# Shaping a minibinder against ribosomal protein uS11

The target was uS11, a protein of the small ribosomal subunit, from Leptospira interrogans serogroup Icterohaemorrhagiae serovar Lai. Its binding site spanned several strands and the loops around them. Every structure and outcome described here was computed, and none was measured.

Target sequence: MADDKKSVKKEKKVKKKEKKIVPRGKVYITASFNNTIVTITDMAGNTISWSTSGAMGFRGSKKSTPYAAQIAAGNAAEKAMDSAGLQEVDVMVSGPGIGRESAIRSLVARGLNIKMIKDVTPLPHNGCRPRKRRRV

Starting binder, 82 residues: SPENDVRKLAEELMRKYADDEDAYDVVYLFANAMLSIPGYKPKQIEVIKEMLREMAKDGSENVKEAVEILLEFLEKLKRKYQ

Backbone model:
């Protein structure tokens, strides 16, 4: 009899091939001033994929750029499409960061169909930054 | 609730790091990522732990301190709410 311990890696590979299909999910984009996190879930909130501007290799002030957000969102979207067959998303956006629009555009560019966009900011960003000098 | 525990810690740390934009941003990102998806979500917590570790690698001393506090909190949250 073959040793089943050696086949653990094969079992893991087979289990990966029976991937869960999630055609409709949610994309959570949290954009702070210095970072963007993109998390993709099923409709129940269970994480399928994620990426951040830091995980894509951006450092310092470059982590806060629209381009860094674009790369992070594209990476998360590609992983979810490849692993779960994701097609349609509701986009949940939070935070004041300038990368929000670039992240959303990256989702569309990767081929996701955006059904809804909603601002779900749970906490206001009001600590270090006064807002009274904003141009209308 | 896990949401209340997160809000309470986040508000405390955002006040503590009010003069340190980078540490403040770590706490803000943590709180919004946790609170955007309601309930106790173990996989999301693991994602956030990895994010926090990544932010600490190149972070200032205050960023590393904030991450240490947040990681410890997440372990306690896991034991409390599972």
């Amino acid at each position: 009899m073959a040793d089943d311990k050696k086949s653990v890696k094969k079992e893991k590979k087979v289990k990966k091939k029976e991937k869960k299909i999630v055609p409709r999910g949610k994309v959570y984009i949290t954009a702070s001033f210095n970072n963007t996190i993109v998390t993709i879930t099923d409709m129940a909130g269970n994480t399928i994929s994620w990426s951040t501007s830091g995980a894509m290799g951006f450092r310092g002030s470059k982590k806060s750029t629209p381009y860094a957000a674009q790369i992070a969102a594209g990476n998360a979207a590609e992983k979810a499409m490849d692993s779960a067959g994701l097609q349609e998303v509701d986009v949940m956006v939070s935070g004041p960061g300038i990368g929000r629009e670039s992240a959303i555009r990256s989702l569309v560019a990767r081929g996701l169909n955006i059904k809804m966009i909603k601002d779900v900011t749970p906490l206001p960003h009001n600590g270090c930054r006064p807002r009274k000098r904003r141009r209308v | 609730s896990p949401e209340n525990d997160v809000r309470k810690l986040a508000e405390e740390l955002m006040r503590k790091y009010a003069d340190d934009e980078d540490a403040y941003d770590v706490v803000y990102l943590f709180a919004n990522a946790m609170l955007s998806i309601p309930g106790y979500k173990p996989k999301q917590i693991e994602v956030i732990k990895e994010m926090l570790r990544e932010m600490a690698k190149d972070g200032s001393e205050n960023v590393k301190e904030a991450v240490e506090i947040l990681l410890e909190f997440l372990e306690k949250l896991k034991r409390k709410y599972q």

A script chose the swaps, all in the binder. Each candidate was built from the running best and compared with it.

## Helix 2 and its flanking loops

The first candidate carried p.Asp25Leu. In helix 2, Asp25 had hydrogen-bonded to target Ser32 and the backbone of target Phe33 and Asn34. The swap was predicted to be deleterious. Leucine rested against target Phe33 but could not accept hydrogen bonds, which probably explained the loss.

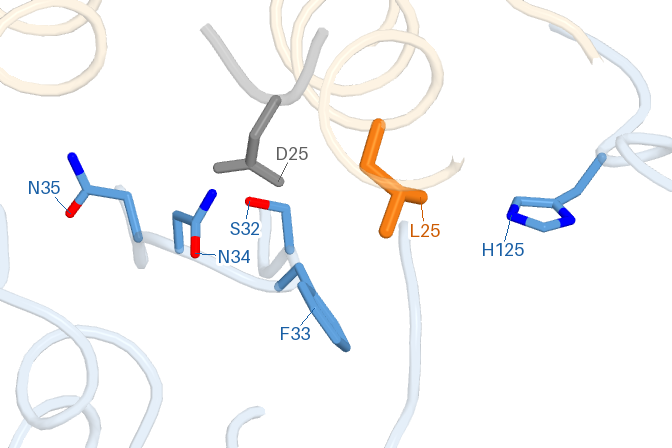
Swap p.Asp25Leu beside target Ser32, Phe33 and Asn34, with the old side chain gray, the new one orange and target residues blue. In every panel, a dashed line is a polar contact in that particular model; the description keeps to bonds found in a majority of the models.

Further along the helix, p.Ala33Leu replaced a residue that only grazed target Thr30. This candidate was a better predicted binder and became the running best. Leucine reached target Ile37, as did binder Met55, suggesting that the larger side chain filled out a hydrophobic patch.

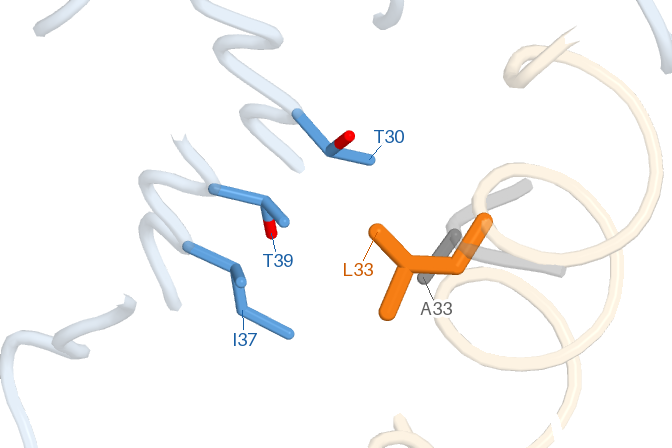
Swap p.Ala33Leu with target Thr30, Ile37 and Thr39.

Next came p.Tyr28Glu/p.Leu29Met/p.Ile37Asn/p.Met51Lys. Binder Tyr28 had lain against target Gly95 and His125, and binder Leu29 against target Thr30, Ser32, Asn35 and Ile37. The binder's Ile37 had covered target Tyr28, Thr39, Thr41 and Gly45, while its Met51 met target Trp50. The candidate ranked far lower, with no reliable placement on the target. Putting polar groups at packing positions may have contributed, but no single swap could be blamed.

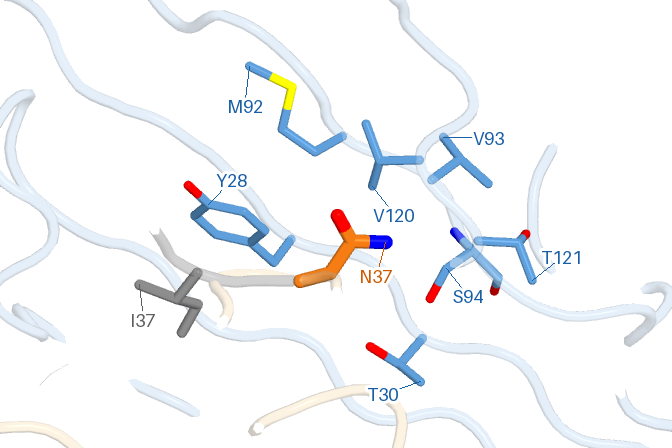
Swap p.Ile37Asn, overlaid on the earlier pose, near target Tyr28, Thr30 and Ser94.

One of those swaps, p.Leu29Met, was then tried alone, again replacing the leucine seated among target Thr30, Ser32, Asn35 and Ile37. It was expected to hurt greatly. No dependable complex emerged, so contacts offered no explanation; perhaps the longer side chain did not fit these particular surroundings.

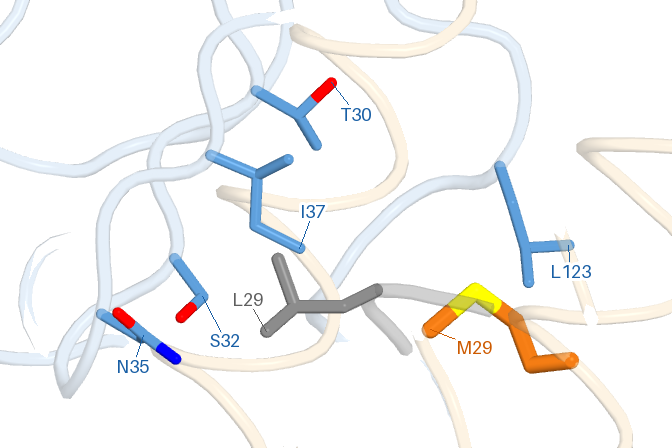
Swap p.Leu29Met, overlaid on the earlier pose, with target Thr30, Ser32, Asn35 and Ile37.

In the loop before helix 2, p.Ala18Gly removed a methyl group from a residue that brushed target Arg129. The result was a much poorer predicted binder whose position was uncertain. So faint a contact could hardly account for this, though glycine may have loosened the loop.

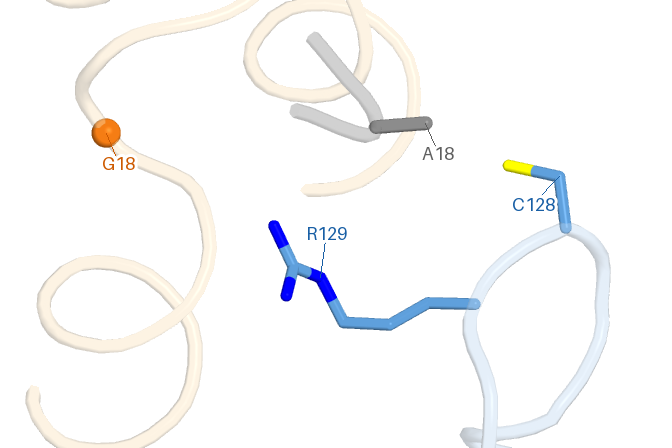
Swap p.Ala18Gly, overlaid on the earlier pose, near target Cys128 and Arg129.

In the loop after helix 2, p.Ile37Asp changed the side chain covering target Tyr28, Thr39, Thr41 and Gly45. This candidate ranked lower. Aspartate formed a salt bridge with target Lys26 and a hydrogen bond with target Tyr28, but these apparently did not repay the loss of broader nonpolar packing.

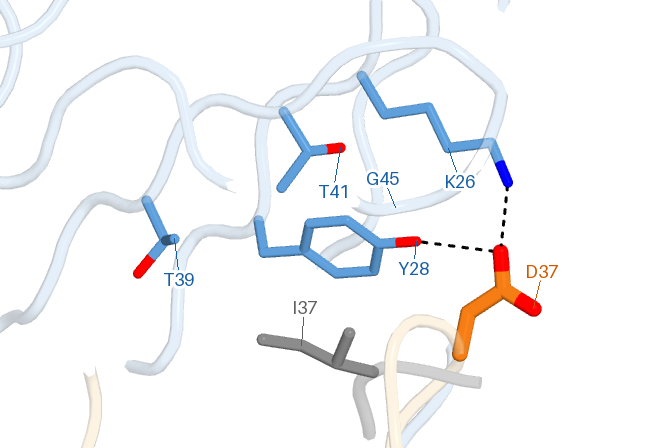
Swap p.Ile37Asp with target Lys26, Tyr28, Thr39 and Thr41.

The combination p.Leu29Met/p.Ala31Leu/p.Asn32Gly altered the middle of helix 2. Binder Leu29 had sat among target Thr30, Ser32, Asn35 and Ile37, binder Ala31 against target Leu123, and binder Asn32 against target Pro122. The set was predicted to be beneficial and was carried forward.

The binder shifted on the target. Its Met29 now reached target Ala31, its Leu33 gained target Thr30, and its Leu31 and Gly32 made only light contact. Since methionine alone had fared so badly, its effect evidently depended on its neighbors. Glycine may have let the helix settle differently, although neither accompanying swap was isolated.

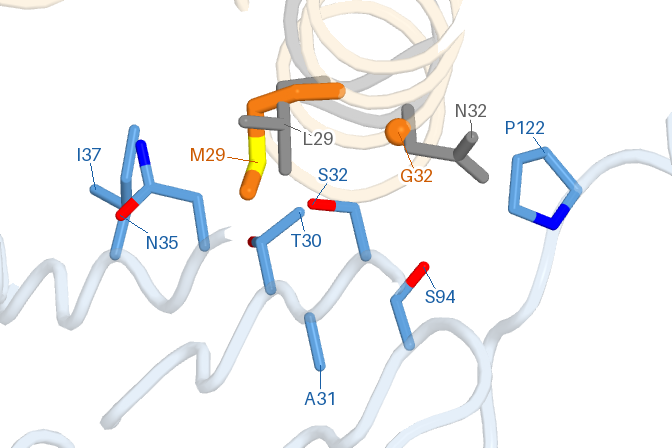
Swaps p.Leu29Met and p.Asn32Gly with target Thr30, Ala31, Ile37, Ser94 and Pro122.

## Helix 1 and the nearby face of helix 2

In p.Arg7Ser/p.Met14Val/p.Tyr28Ala, binder Arg7 had skimmed target Pro122 and Leu123, binder Met14 had lacked a steady partner, and binder Tyr28 had rested on target Ser32 and Pro96. The candidate ranked far lower. Serine just reached target His125, while valine and alanine held no lasting contact. Losing the aromatic ring was a plausible cause, though it was not tested separately.

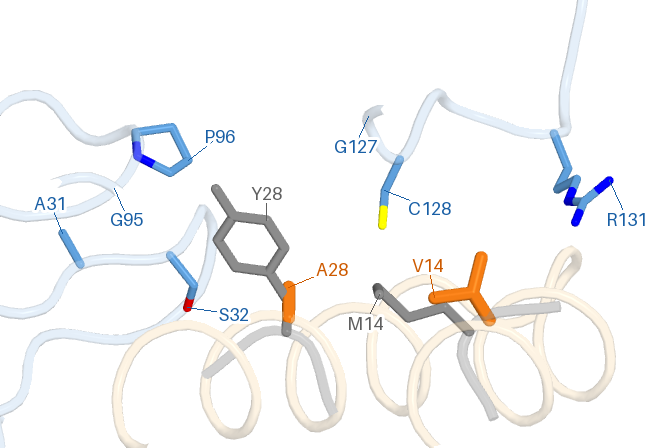
Swaps p.Tyr28Ala and p.Met14Val with target Ser32, Gly95, Pro96 and Cys128.

Another candidate carried p.Arg7His/p.Glu21Leu/p.Asp22Trp/p.Ile37Gln. Binder Arg7 had lightly touched target Pro122 and Leu123, both acidic residues had grazed target Asn34, and binder Ile37 had covered target Tyr28 and Thr39. It was a poorer predicted binder. Histidine met target His125, tryptophan lay on target Asn34 and Gly60, and leucine brushed several target arginines. Glutamine, however, lost target Thr39, and binder Met29 lost target Ala31. The new peripheral contacts may not have offset these central losses.

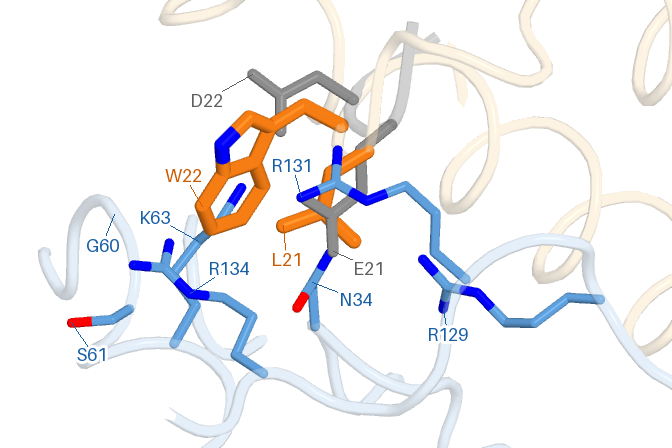
Swaps p.Glu21Leu and p.Asp22Trp with target Asn34, Gly60, Arg129, Arg131 and Arg134.

## The end of helix 2 and the loop beyond

Binder Ser36, which lay against target Val120, was changed by p.Ser36Asn. The swap was expected to hurt. Asparagine hydrogen-bonded to target Ser94 and added packing on target Pro122, yet binder Met29 again lost target Ala31. The extra bulk may have nudged the helix out of its seat.

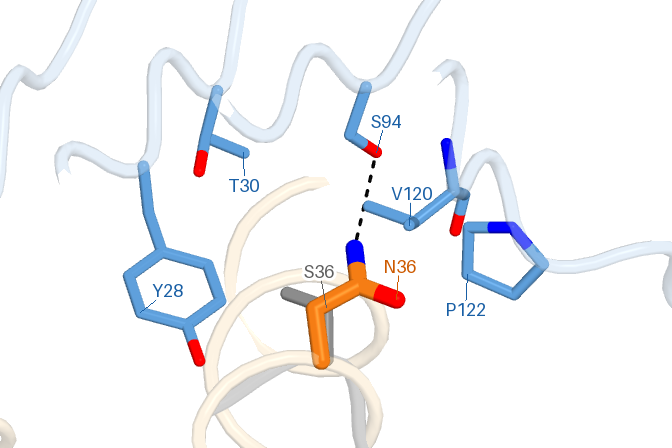
Swap p.Ser36Asn with target Ser94, Val120 and Pro122.

With p.Pro38Lys, the loop gave up a proline that rested on target Tyr28. This candidate ranked lower. Lysine found no steady partner, so the cost probably came from losing ring-to-ring packing and perhaps loop stiffness.

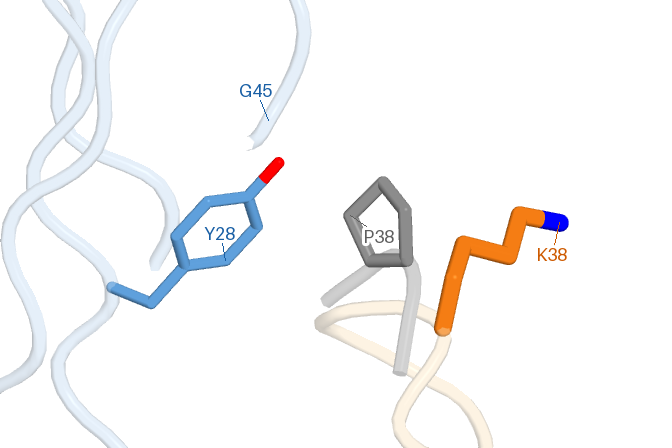
Swap p.Pro38Lys with target Tyr28 and Gly45.

## The rim and the central strands

After helix 3, p.Asp58Asn removed the charge from a residue in marginal contact with target Arg59. It was predicted to be neutral and was not kept. Asparagine made similarly faint contact, suggesting that the charge contributed little.

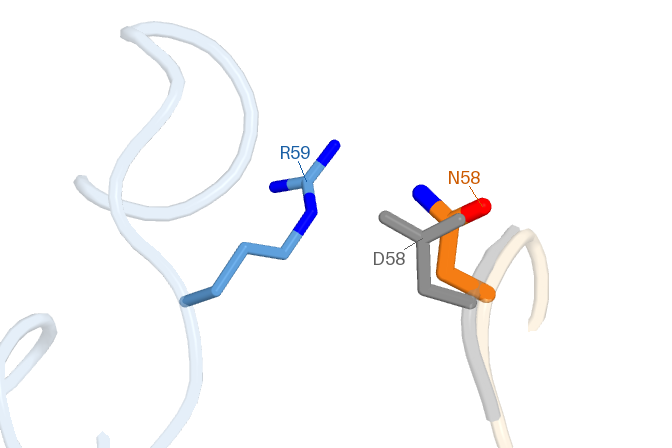
Swap p.Asp58Asn beside target Arg59.

The set p.Arg7Ile/p.Asp25Lys/p.Glu50Ile touched all three helices. Binder Arg7 had grazed target Pro122 and Leu123, and binder Glu50 had grazed target Trp50. Binder Asp25 had hydrogen-bonded to target Ser32, Phe33 and Asn34. This was a far poorer predicted binder, and it could not be placed with confidence. Lysine cannot accept hydrogen bonds as aspartate does, making it a likely but unproven culprit.

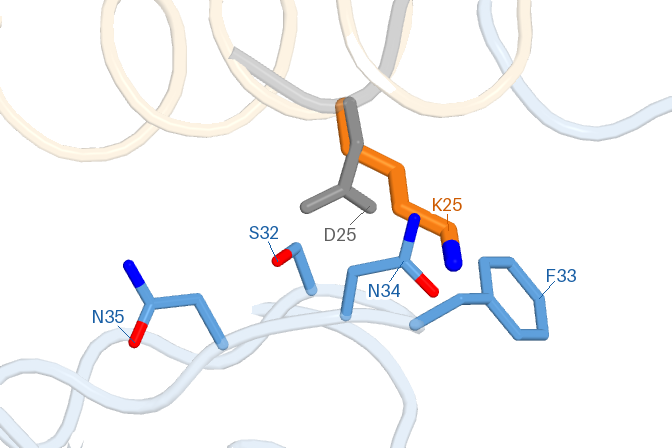
Swap p.Asp25Lys, overlaid on the earlier pose, with target Ser32, Phe33 and Asn34.

The swap p.Leu31Val shortened a side chain that just reached target Pro122. The ranking was essentially unchanged, and the running best stood. Valine packed more definitely on that proline, so this contact seemed to count for little.

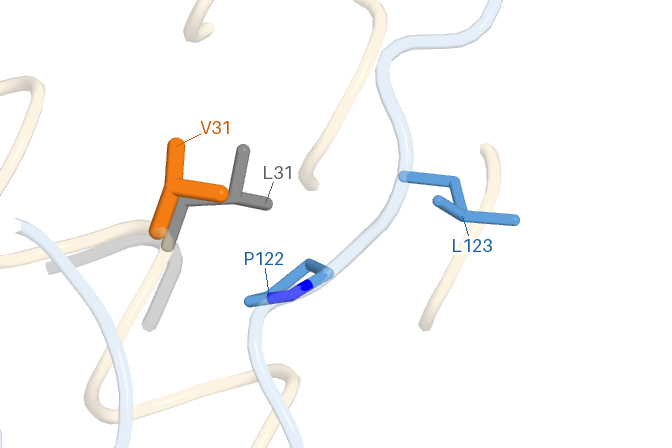
Swap p.Leu31Val with target Pro122 and Leu123.

Aromatic rings entered with p.Met29Tyr/p.Val47Tyr/p.Glu50Phe. Binder Met29 had nestled among target Thr30, Ala31, Asn35 and Ile37, binder Val47 had met target Thr47, and binder Glu50 had skimmed target Trp50. The swaps were predicted to be strongly deleterious. No trustworthy pose resulted; crowding by the rigid rings was one possible reason.

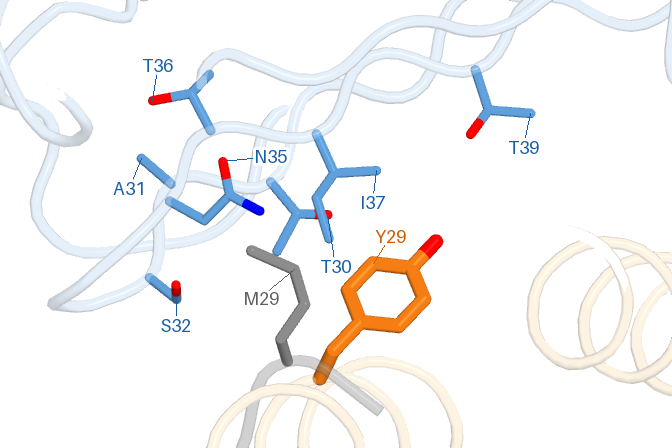
Swap p.Met29Tyr with target Thr30, Ala31, Asn35 and Ile37.

In p.Glu11Lys/p.Asp22Gln/p.Ser36Gly/p.Ile37Leu, binder Glu11 and Asp22 had lightly touched target Asn126 and Asn34, respectively. Binder Ser36 had lain on target Val120, and binder Ile37 on target Tyr28 and Thr39. The candidate ranked lower. Leucine and glutamine kept their predecessors' partners, but lysine had none and glycine left target Val120. Binder Met29 also lost target Ala31, hinting at poorer seating of helix 2.

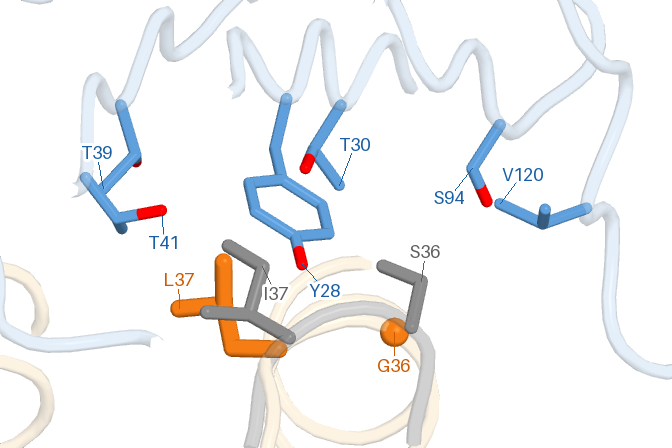
Swaps p.Ile37Leu and p.Ser36Gly with target Tyr28, Thr39 and Val120.

The candidate p.Met14Tyr/p.Leu31Glu/p.Lys41Ser/p.Asp58Asn changed peripheral positions. Binder Met14 had no steady partner, while binder Leu31, Lys41 and Asp58 had only brushed target Pro122, Ala44 and Arg59, respectively. It ranked higher and became the running best. Asparagine now packed on target Arg59, but that swap had been neutral alone, and the other new residues made no lasting target contact. The contacts therefore left the gain unexplained.

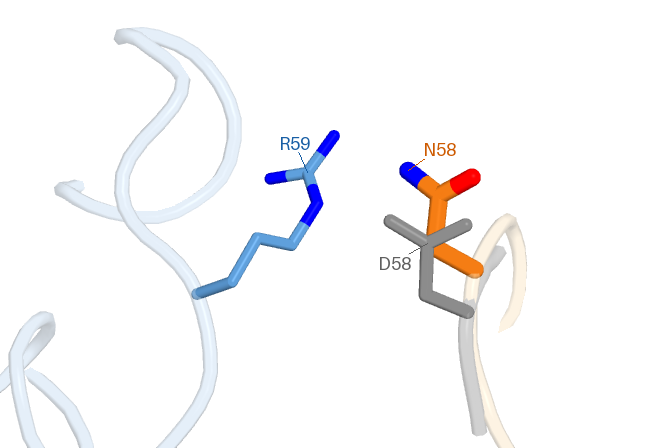
Swap p.Asp58Asn with target Arg59.

Back in helix 2 came p.Met29Leu/p.Leu33Ala/p.Ser36Thr. Binder Met29 had spread across target Thr30, Ala31, Ser32, Asn35, Thr36 and Ile37. Binder Leu33 had covered target Thr30 and Ile37, and binder Ser36 had made light contacts around target Val120. Together the swaps were expected to hurt greatly. Threonine packed on target Val120 and Pro122, but leucine missed target Ala31 and Thr36, and alanine lost contact altogether. Thinner packing across the strands was the likely reason.

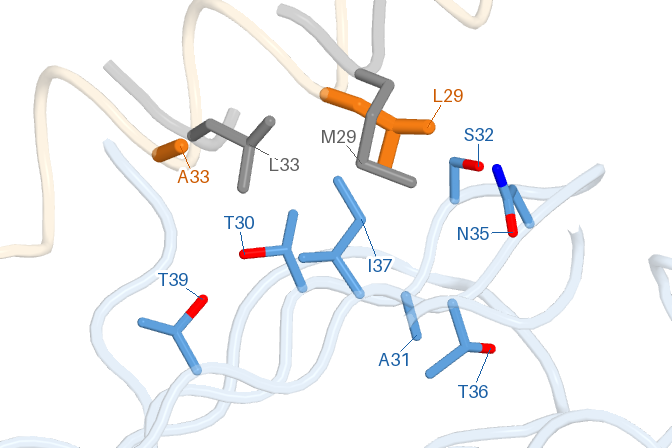
Swaps p.Met29Leu and p.Leu33Ala with target Thr30, Ala31, Thr36 and Ile37.

## The interface as a whole

The best design overall carried p.Met14Tyr/p.Leu29Met/p.Ala31Glu/p.Asn32Gly/p.Ala33Leu/p.Lys41Ser/p.Asp58Asn. It ranked far higher than the starting binder, and its interface was modelled with confidence.

Final sequence: SPENDVRKLAEELYRKYADDEDAYDVVYMFEGLMLSIPGYSPKQIEVIKEMLREMAKNGSENVKEAVEILLEFLEKLKRKYQ

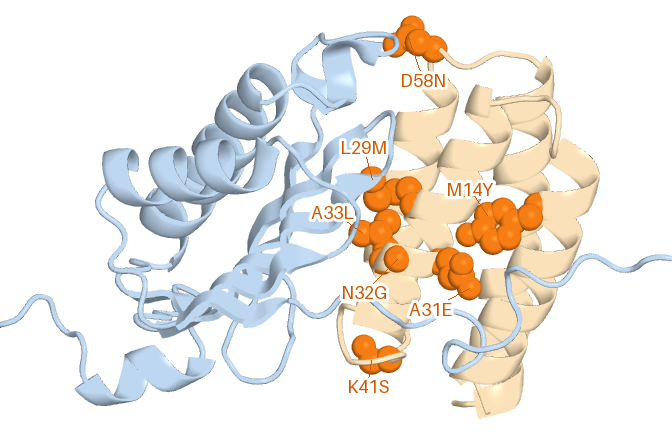
The final complex, with the target pale blue, the binder pale orange and side chains that differ from the start as orange spheres.

The predictions favored an interface built around helix 2. Aspartate at binder position 25 accepted hydrogen bonds from the target's Ser32 to Asn34 turn, while leucine at 33 covered target Thr30 and Ile37. Methionine suited binder position 29, but only in designs that also had glycine at 32 and a changed residue 31. Tyrosine at binder position 28 lay on target Pro96, although its value was inferred only from combined swaps.

Further along the binder, the predictions favored a small serine at 36, then nonpolar isoleucine and proline at 37 and 38 against target Tyr28. Helix 3 added packing on target Thr47 and Trp50, and binder positions 31 and 58 appeared tolerant. The models argued against removing the carboxylate at binder position 25, putting glycine at 18, or placing charges at 37 and 38. They also disfavored adding several bulky rings at once, or gaining a hydrogen bond at the expense of central packing.